# Substitutions in a helical minibinder against a bacteriophage T5 Orf172 domain protein

A tryptophan on a strand marked the binding site of the target, the bacteriophage T5 Orf172 DNA-binding domain-containing protein. Around it lay several arginines, a lysine and a loop of glycines and glutamates. All structures and binding effects described here were computed, not measured, and may be mistaken.

The target sequence, possibly a single domain, was: MSKEQALPGPCTLCGGTVGARGDDSWRCASCGWRYGDVPDADLPLPRIDIVYYIRFDRRVKIGTSRRPRQRLASIRHDELLAFERGGRPVEQQRHREFASVREGGEWFTLTDDLRTHVDALRREGEPWLLYGRWLSNALRGLDAS

The starting binder, of 63 residues, was: MEGMTAEELLALMKYLLNEIGYYYRQKAKAIAAGDEDEAFEADNIANNLFYKYWEAKRLYKAQ

The two are predicted to dock like this:
């Protein structure tokens, strides 16, 4: 387990400020991106679909986006609870799973069952940490896909 | 919505629920047509209607 330290500067991919020192390079602790590497401007960014969980009062919206920073900036919410990898099919599965506590549309009552689900997702990491890791992994794997 | 009577708040709540339903049907149509921007716009409008609905409901319950 690498010791976490301050990066020499903000991560070039996600803006995080904490990193882990490897052999002769730094990696962002938030997303795993190698410090100093610059994404190839001639290649398109990989598509990362996520299901987001945001809270407003005692309610949770379960929605999906491939551009979560832009999407969540447009939605009023008190707190970002979790991200889950996946798109519309995963979103629809969660809507069915929690249908019994749906208050309408894509909004659900924040029950113990839903909180347990969110907590499980958060055990894998903070939402923006996970998103950065998924993006970083996809960028490093573009040639191998 | 400050100063509304209980009867006025109930009428507003019913109106807002009808509008929310309409925009979710528009979202479903946009998704079927592959129009992501239109789907998100309908979703945004529905969210704003929900915020108003919950405030009206809170005020109604506070009667």
């Amino acid at each position: 387990m690498s010791k976490e330290q301050a990066l020499p500067g903000p991560c070039t991919l996600c803006g995080g400020t904490v990193g882990a020192r490897g052999d002769d390079s730094w990696r962002c602790a938030s997303c795993g991106w190698r410090y100093g590497d610059v994404p190839d401007a001639d290649l398109p960014l990989p598509r990362i679909d996520i299901v987001y969980y945001i809270r407003f009062d005692r309610r949770v919206k379960i929605g999906t986006s491939r551009r979560p920073r832009q999407r969540l900036a447009s939605i009023r919410h008190d707190e970002l609870l979790a991200f889950e990898r996946g798109g519309r099919p995963v979103e629809q599965q969660r809507h069915r799973e929690f249908a019994s506590v749906r208050e309408g549309g894509e909004w659900f009552t924040l029950t113990d069952d839903l909180r347990t689900h969110v907590d499980a997702l958060r055990r894998e990491g903070e939402p923006w940490l996970l998103y950065g890791r998924w993006l970083s992994n996809a960028l490093r794997g573009l040639d191998a896909s | 919505m400050e100063g509304m009577t209980a009867e006025e708040l109930l009428a507003l709540m019913k109106y807002l629920l009808n509008e929310i339903g309409y925009y979710y049907r528009q979202k479903a149509k946009a998704i079927a047509a592959g129009d992501e921007d239109e789907a998100f716009e309908a979703d945004n409008i529905a969210n704003n209607l929900f915020y108003k609905y919950w405030e009206a409901k809170r005020l109604y319950k506070a009667q």

Each round altered the best design so far, the incumbent, and was judged against it.

## Asp43 to Leu

Asp43 to Leu amounted to a large downgrade in predicted binding. On the binder's second helix, the aspartate had formed salt bridges with target Lys61 and Arg71, despite the nearby Glu106. Leucine could not pair with those charges, which probably explained why the variant could not be placed reliably.

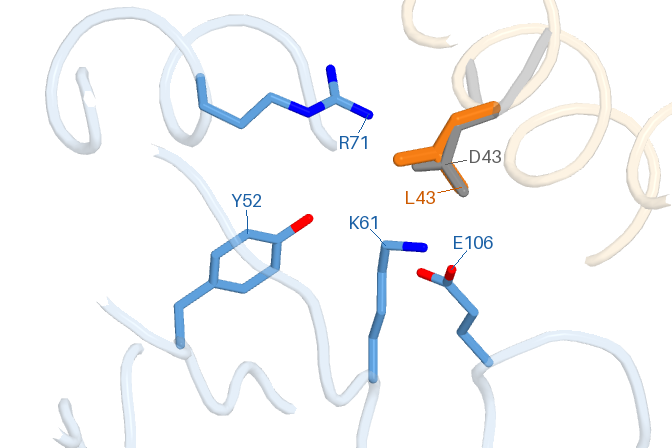
Asp43 to Leu, overlaid on the earlier pose near target Lys61, Arg71 and Glu106, with the old side chain gray, the new orange and target residues blue. In every panel, a dashed line is a polar contact in that particular model; some don't hold up in repeat predictions, and the text doesn't count them.

## Lys27 to Asn and Tyr51 to Val

With Lys27 to Asn and Tyr51 to Val, the modelled grip was looser than before. Lys27, on the first helix, had paired with target Glu106. Tyr51, on the second, had rested against target Phe56, Arg76 and Trp107 and hydrogen-bonded to the Arg76 backbone. No dependable pose emerged, and either shorter side chain could have been responsible.

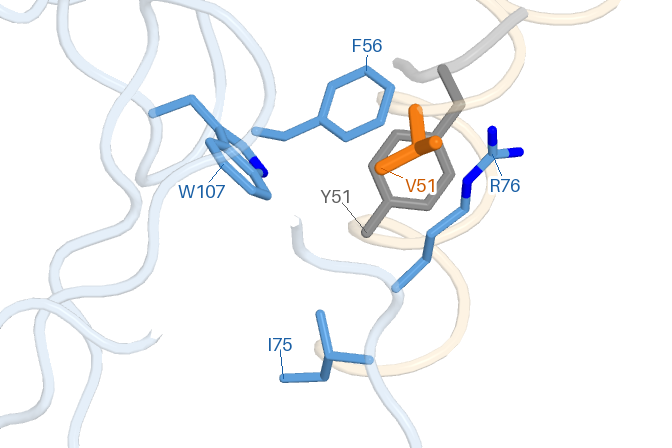
Tyr51 to Val, with target Phe56, Arg76 and Trp107.

## Leu17 to Lys and Ile31 to Val

With Leu17 to Lys and Ile31 to Val, predicted binding improved greatly, and this variant became the incumbent. Both lay on the first helix. Lys17 grazed target Glu103 where leucine had made no lasting contact, and Val31 leaned on target Arg88 as isoleucine had. Binder Asn47 also settled against target Trp107. These modest changes did not explain so large a gain.

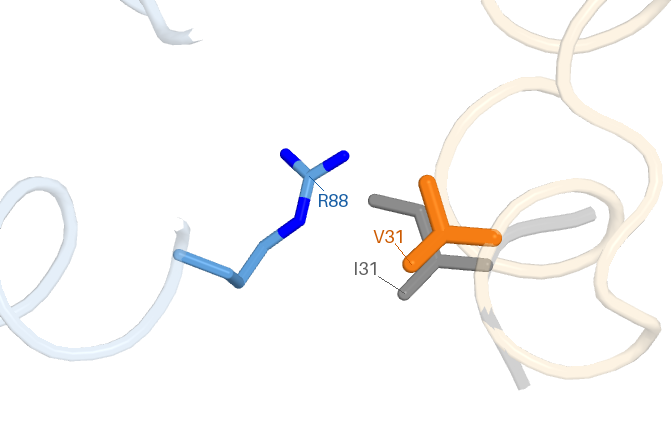
Ile31 to Val, with target Arg88.

## Phe40 to Tyr and Trp54 to Met

Carrying Phe40 to Tyr and Trp54 to Met, the binder was severely impaired in computed binding. On the second helix, Tyr40 stayed against target Arg71. Met54 still met target Phe56 and Arg59, but lacked the tryptophan's contact with Trp107 and hydrogen bond to Glu103. Binder Asn47 also lost its packing against Trp107. Removing the indole ring was a plausible cause, though it was not tested alone.

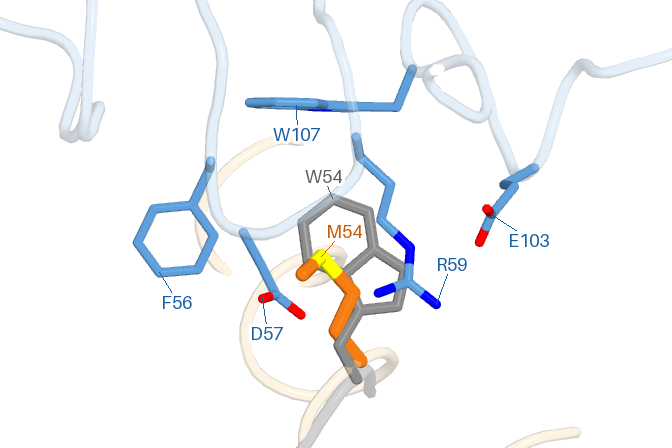
Trp54 to Met, with target Phe56, Arg59, Glu103 and Trp107.

## Phe40 to Gln and Phe50 to Tyr

In the Phe40 to Gln, Phe50 to Tyr variant, predicted recognition of the target roughly equalled the incumbent's. Gln40 still lay along target Arg71, suggesting that no ring was needed there. Further along the second helix, Tyr50 kept the contacts with target Gly104 and Trp107 and added backbone hydrogen bonds to Gly104 and Gly105, without net benefit to the variant.

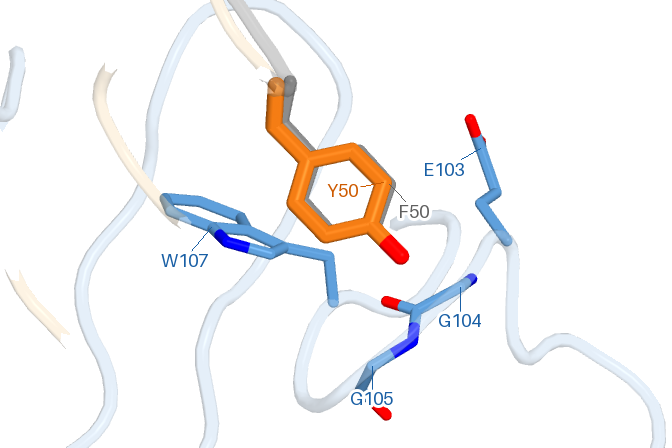
Phe50 to Tyr, with target Gly104, Gly105 and Trp107.

## Phe50 to Leu and Tyr51 to Glu

Phe50 to Leu and Tyr51 to Glu together were a predicted downgrade. Leu50 reached target Gly104 but no longer Trp107. Glu51 exchanged the tyrosine's packing and backbone hydrogen bond for a salt bridge with target Arg76, while binder Trp54 parted from target Phe56. The new charge pair apparently could not repay the lost aromatic surface.

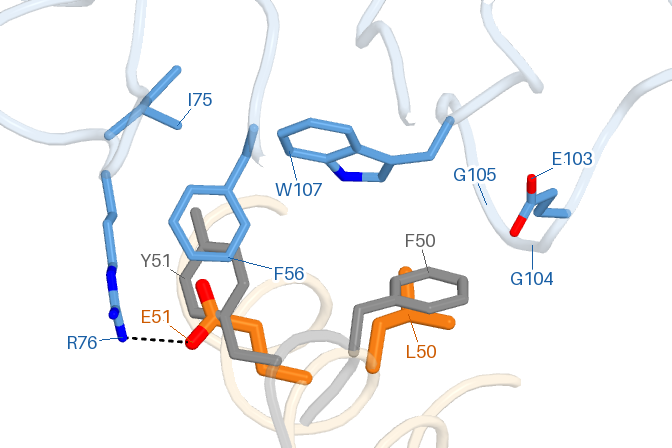
Tyr51 to Glu and Phe50 to Leu, with target Phe56, Arg76, Gly104 and Trp107.

## Lys27 to Glu

The Lys27 to Glu variant was computed to hold the target more loosely. The reversal removed a positive charge from the vicinity of target Lys61 and Arg88, but turned the salt bridge with Glu106 into a meeting of like charges. Glu106 seemed to be the neighbour that mattered more.

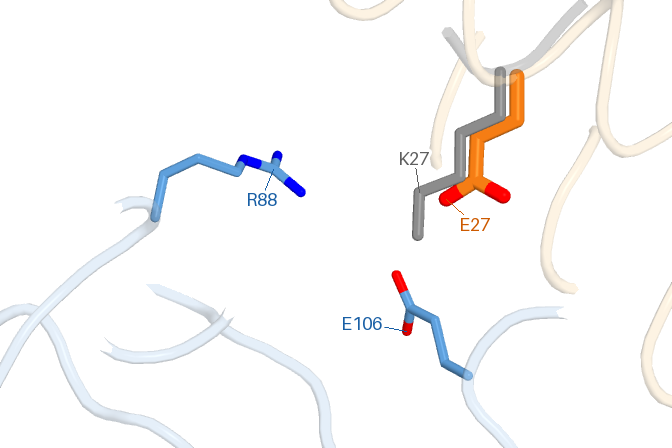
Lys27 to Glu, with target Arg88 and Glu106.

## Tyr24 to Ala

With Tyr24 to Ala, predicted binding held steady. This first-helix tyrosine had covered target Gly105 and hydrogen-bonded to the Glu106 backbone, whereas alanine made no persistent contact. Those interactions apparently contributed little, and the tyrosine was retained.

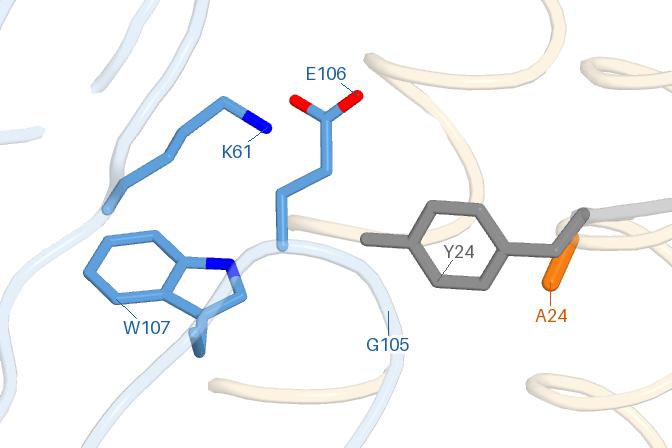
Tyr24 to Ala, with target Gly105 and Glu106.

## Tyr24 to Phe and Phe40 to Leu

Carrying Tyr24 to Phe and Phe40 to Leu, the binder was essentially unchanged in modelled binding. Phe24 stayed on target Gly105 without the hydrogen bond, consistent with the alanine result. Leu40 took over the contact with target Arg71, whose long side chain offers surface to aliphatic and aromatic partners alike.

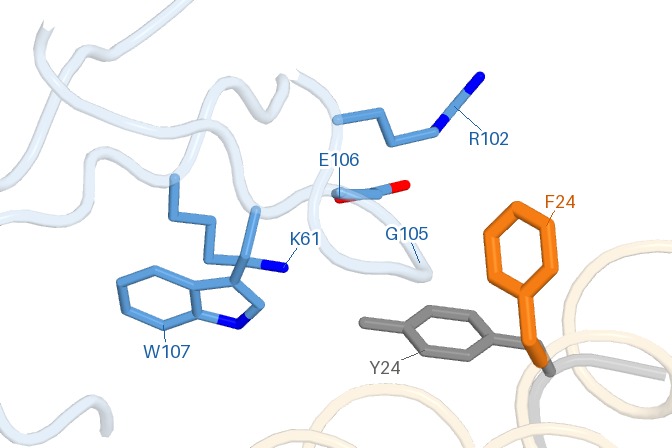
Tyr24 to Phe, with target Gly105 and Glu106.

## Asn44 to Trp and Asn47 to Tyr

In the Asn44 to Trp, Asn47 to Tyr variant, predicted recognition was far poorer than in the incumbent. From the middle of the second helix, Asn44 had hydrogen-bonded to target Arg71 and Asn47 to target Trp107. The variant had no trustworthy pose, perhaps because one or both rings crowded a space suited to small amides.

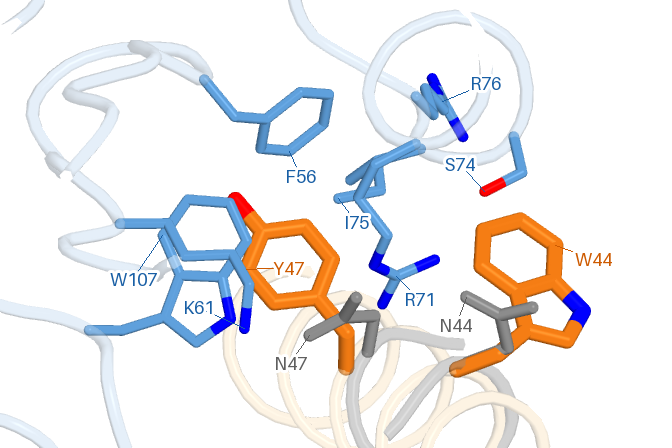
Asn47 to Tyr and Asn44 to Trp, overlaid on the earlier pose near target Arg71 and Trp107.

## Phe50 to Thr and Trp54 to Phe

Phe50 to Thr with Trp54 to Phe counted as a downgrade in computed binding. Thr50 kept target Trp107 but lost Gly104. Phe54 kept target Arg59 and Trp107 but gave up Phe56 and the hydrogen bond to Glu103, and binder Asn47 no longer pressed against Trp107. The smaller pair probably covered this patch less completely.

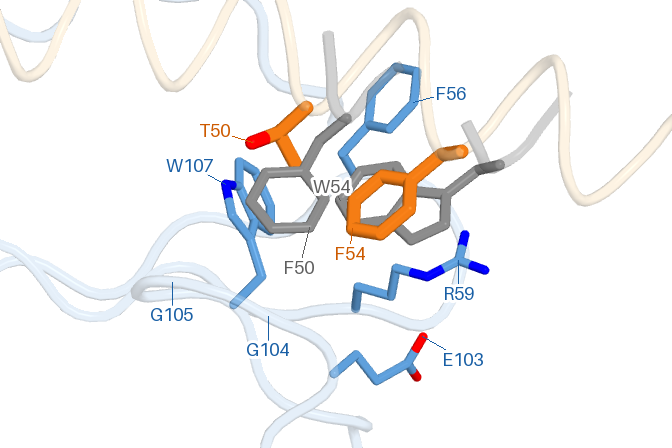
Trp54 to Phe and Phe50 to Thr, with target Phe56, Arg59, Glu103, Gly104 and Trp107.

## Asp43 to Asn

The predicted grip of the Asp43 to Asn variant was much looser, and its position on the target was uncertain. Asparagine nearly matches aspartate in shape but cannot form salt bridges with target Lys61 and Arg71. Taken with the leucine result, this pointed to the negative charge itself as the requirement.

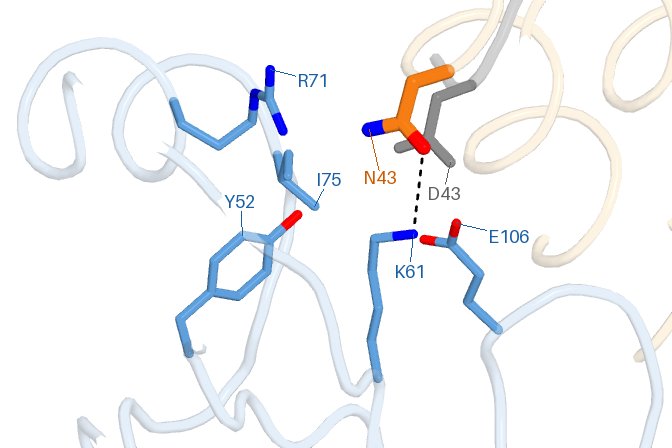
Asp43 to Asn, with target Lys61, Arg71 and Glu106.

## Phe40 to Asn and Leu49 to Phe

With Phe40 to Asn and Leu49 to Phe, modelled binding improved, and both were carried forward. Asn40 preserved the contact with target Arg71 and added a hydrogen bond to it. Position 49, also on the second helix, had no stable target contact before or after. The hydrogen bond was the visible explanation, although an indirect effect of Phe49 could not be excluded.

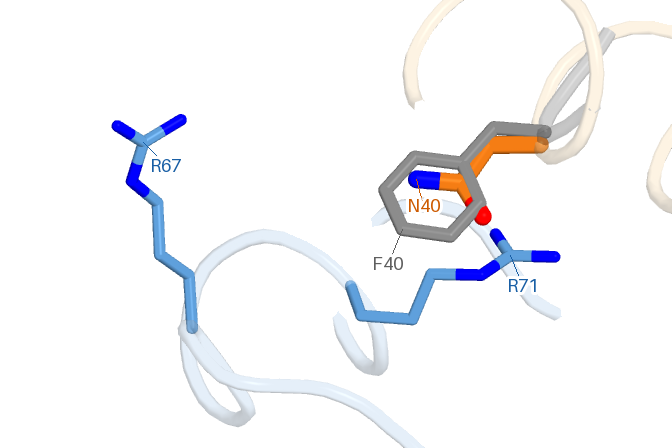
Phe40 to Asn, with target Arg67 and Arg71.

## Lys57 to Glu

Carrying Lys57 to Glu, the binder was improved in predicted binding and became the incumbent. Late in the second helix, the lysine had found no steady partner, whereas glutamate formed a salt bridge with target Arg59. This charge pairing probably accounted for the gain, though binder Tyr24 also regained its hydrogen bond to the backbone of target Glu106.

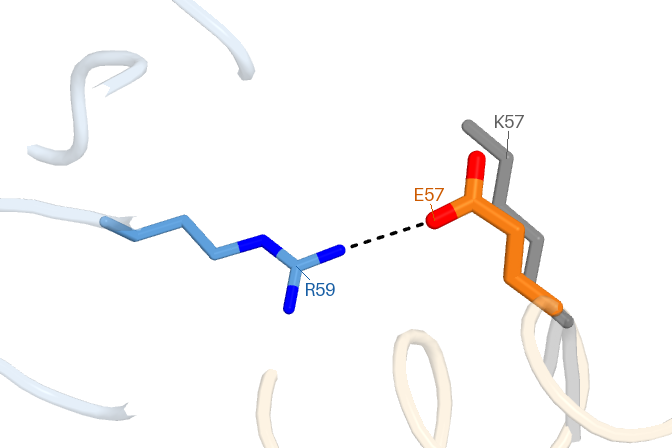
Lys57 to Glu, with target Arg59.

## Leu12 to Val and Lys61 to Glu

In the variant with binder Leu12 to Val and Lys61 to Glu, computed recognition was about equal to the incumbent's. Neither position, on the first and second helices respectively, engaged the target before or after. The added acid had no partner, which may explain why it did not repeat the benefit of Glu57.

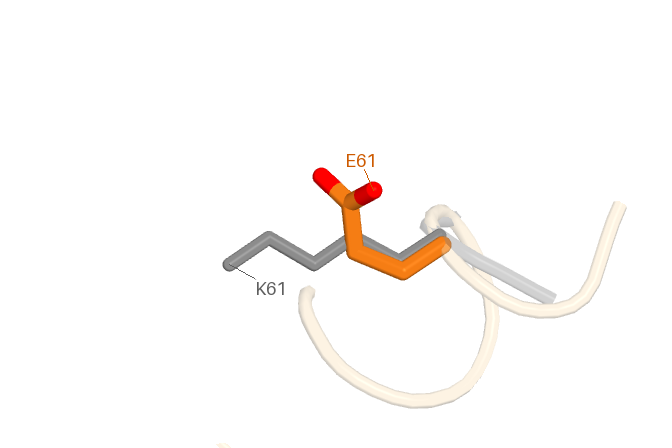
Binder Lys61 to Glu, with no target residue near enough to be drawn.

## Asn47 to Arg

Asn47 to Arg was a large downgrade in predicted binding. The asparagine had nestled against target Trp107 and hydrogen-bonded to it, while the arginine variant could not be positioned with confidence. Both its length and its charge, close to target Lys61, may have interfered. Excess bulk would also fit the earlier variant containing Tyr47.

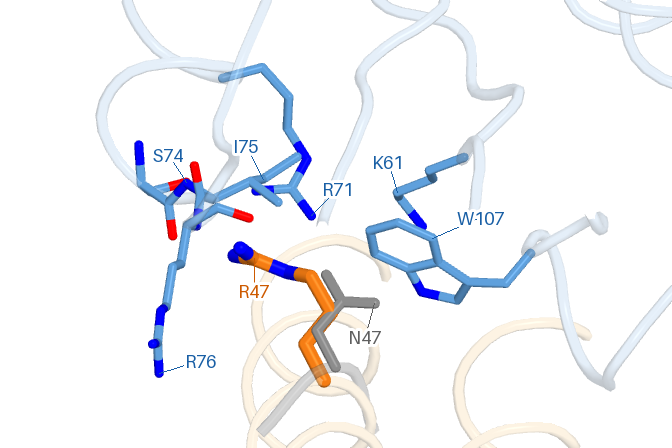
Asn47 to Arg, overlaid on the earlier pose near target Lys61, Arg71 and Trp107.

## Tyr15 to Phe

The Tyr15 to Phe variant's modelled grip was no tighter or looser than before. Neither ring made sustained contact with the target from this first-helix position, so the hydroxyl presumably had no interaction there to lose.

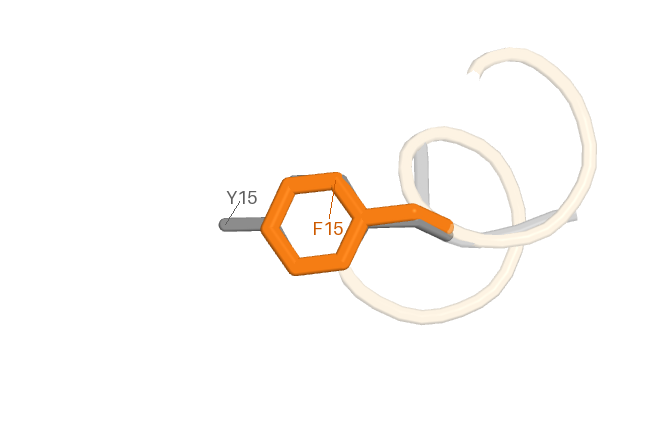
Tyr15 to Phe, with no target residue within drawing range.

## Glu36 to Arg

With Glu36 to Arg, predicted binding weakened. Near the start of the second helix, the glutamate had formed a salt bridge with target Arg66. Arginine still touched Arg66 but brought positive charge close to both it and Arg47, so repulsion probably replaced attraction.

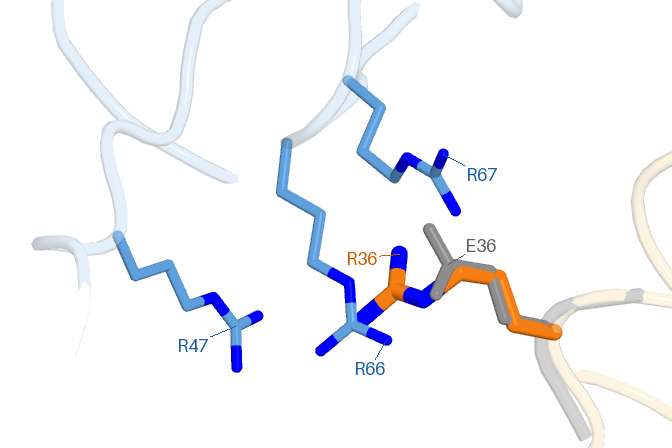
Glu36 to Arg, with target Arg47, Arg66 and Arg67.

## The resulting design and the target's preferences

The best design combined Leu17 to Lys, Ile31 to Val, Phe40 to Asn, Leu49 to Phe and Lys57 to Glu. It was predicted to bind far better than the starting binder, with a confidently modelled interface.

Its sequence was: MEGMTAEELLALMKYLKNEIGYYYRQKAKAVAAGDEDEANEADNIANNFFYKYWEAERLYKAQ

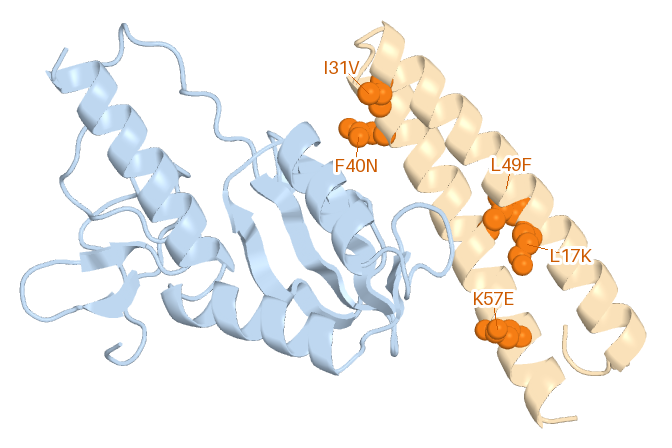
The final complex, with the target pale blue, the binder pale orange and side chains that differ from the start as orange spheres.

The predictions favoured a second helix that placed acids against specific basic residues of the target: Asp43 against Lys61 and Arg71 above all, Glu36 against Arg66, and Glu57 against Arg59. Small amides suited the middle of that helix, with binder Asn40 and Asn44 at target Arg71 and Asn47 at target Trp107, although position 40 accepted varied side chains. Beyond them, the models preferred Phe or Tyr at 50, Tyr at 51 and Trp at 54, covering the patch around target Trp107 and Phe56. This preference rested on paired substitutions.

On the first helix, the predictions favoured Lys27 opposite target Glu106, and Lys17 with Val31 as a pair, while Tyr24 was dispensable. They argued against neutralising Asp43, reversing the charge at 27 or 36, putting bulky residues at 47 (and possibly 44), and shrinking the aromatic side chains at 50, 51 and 54.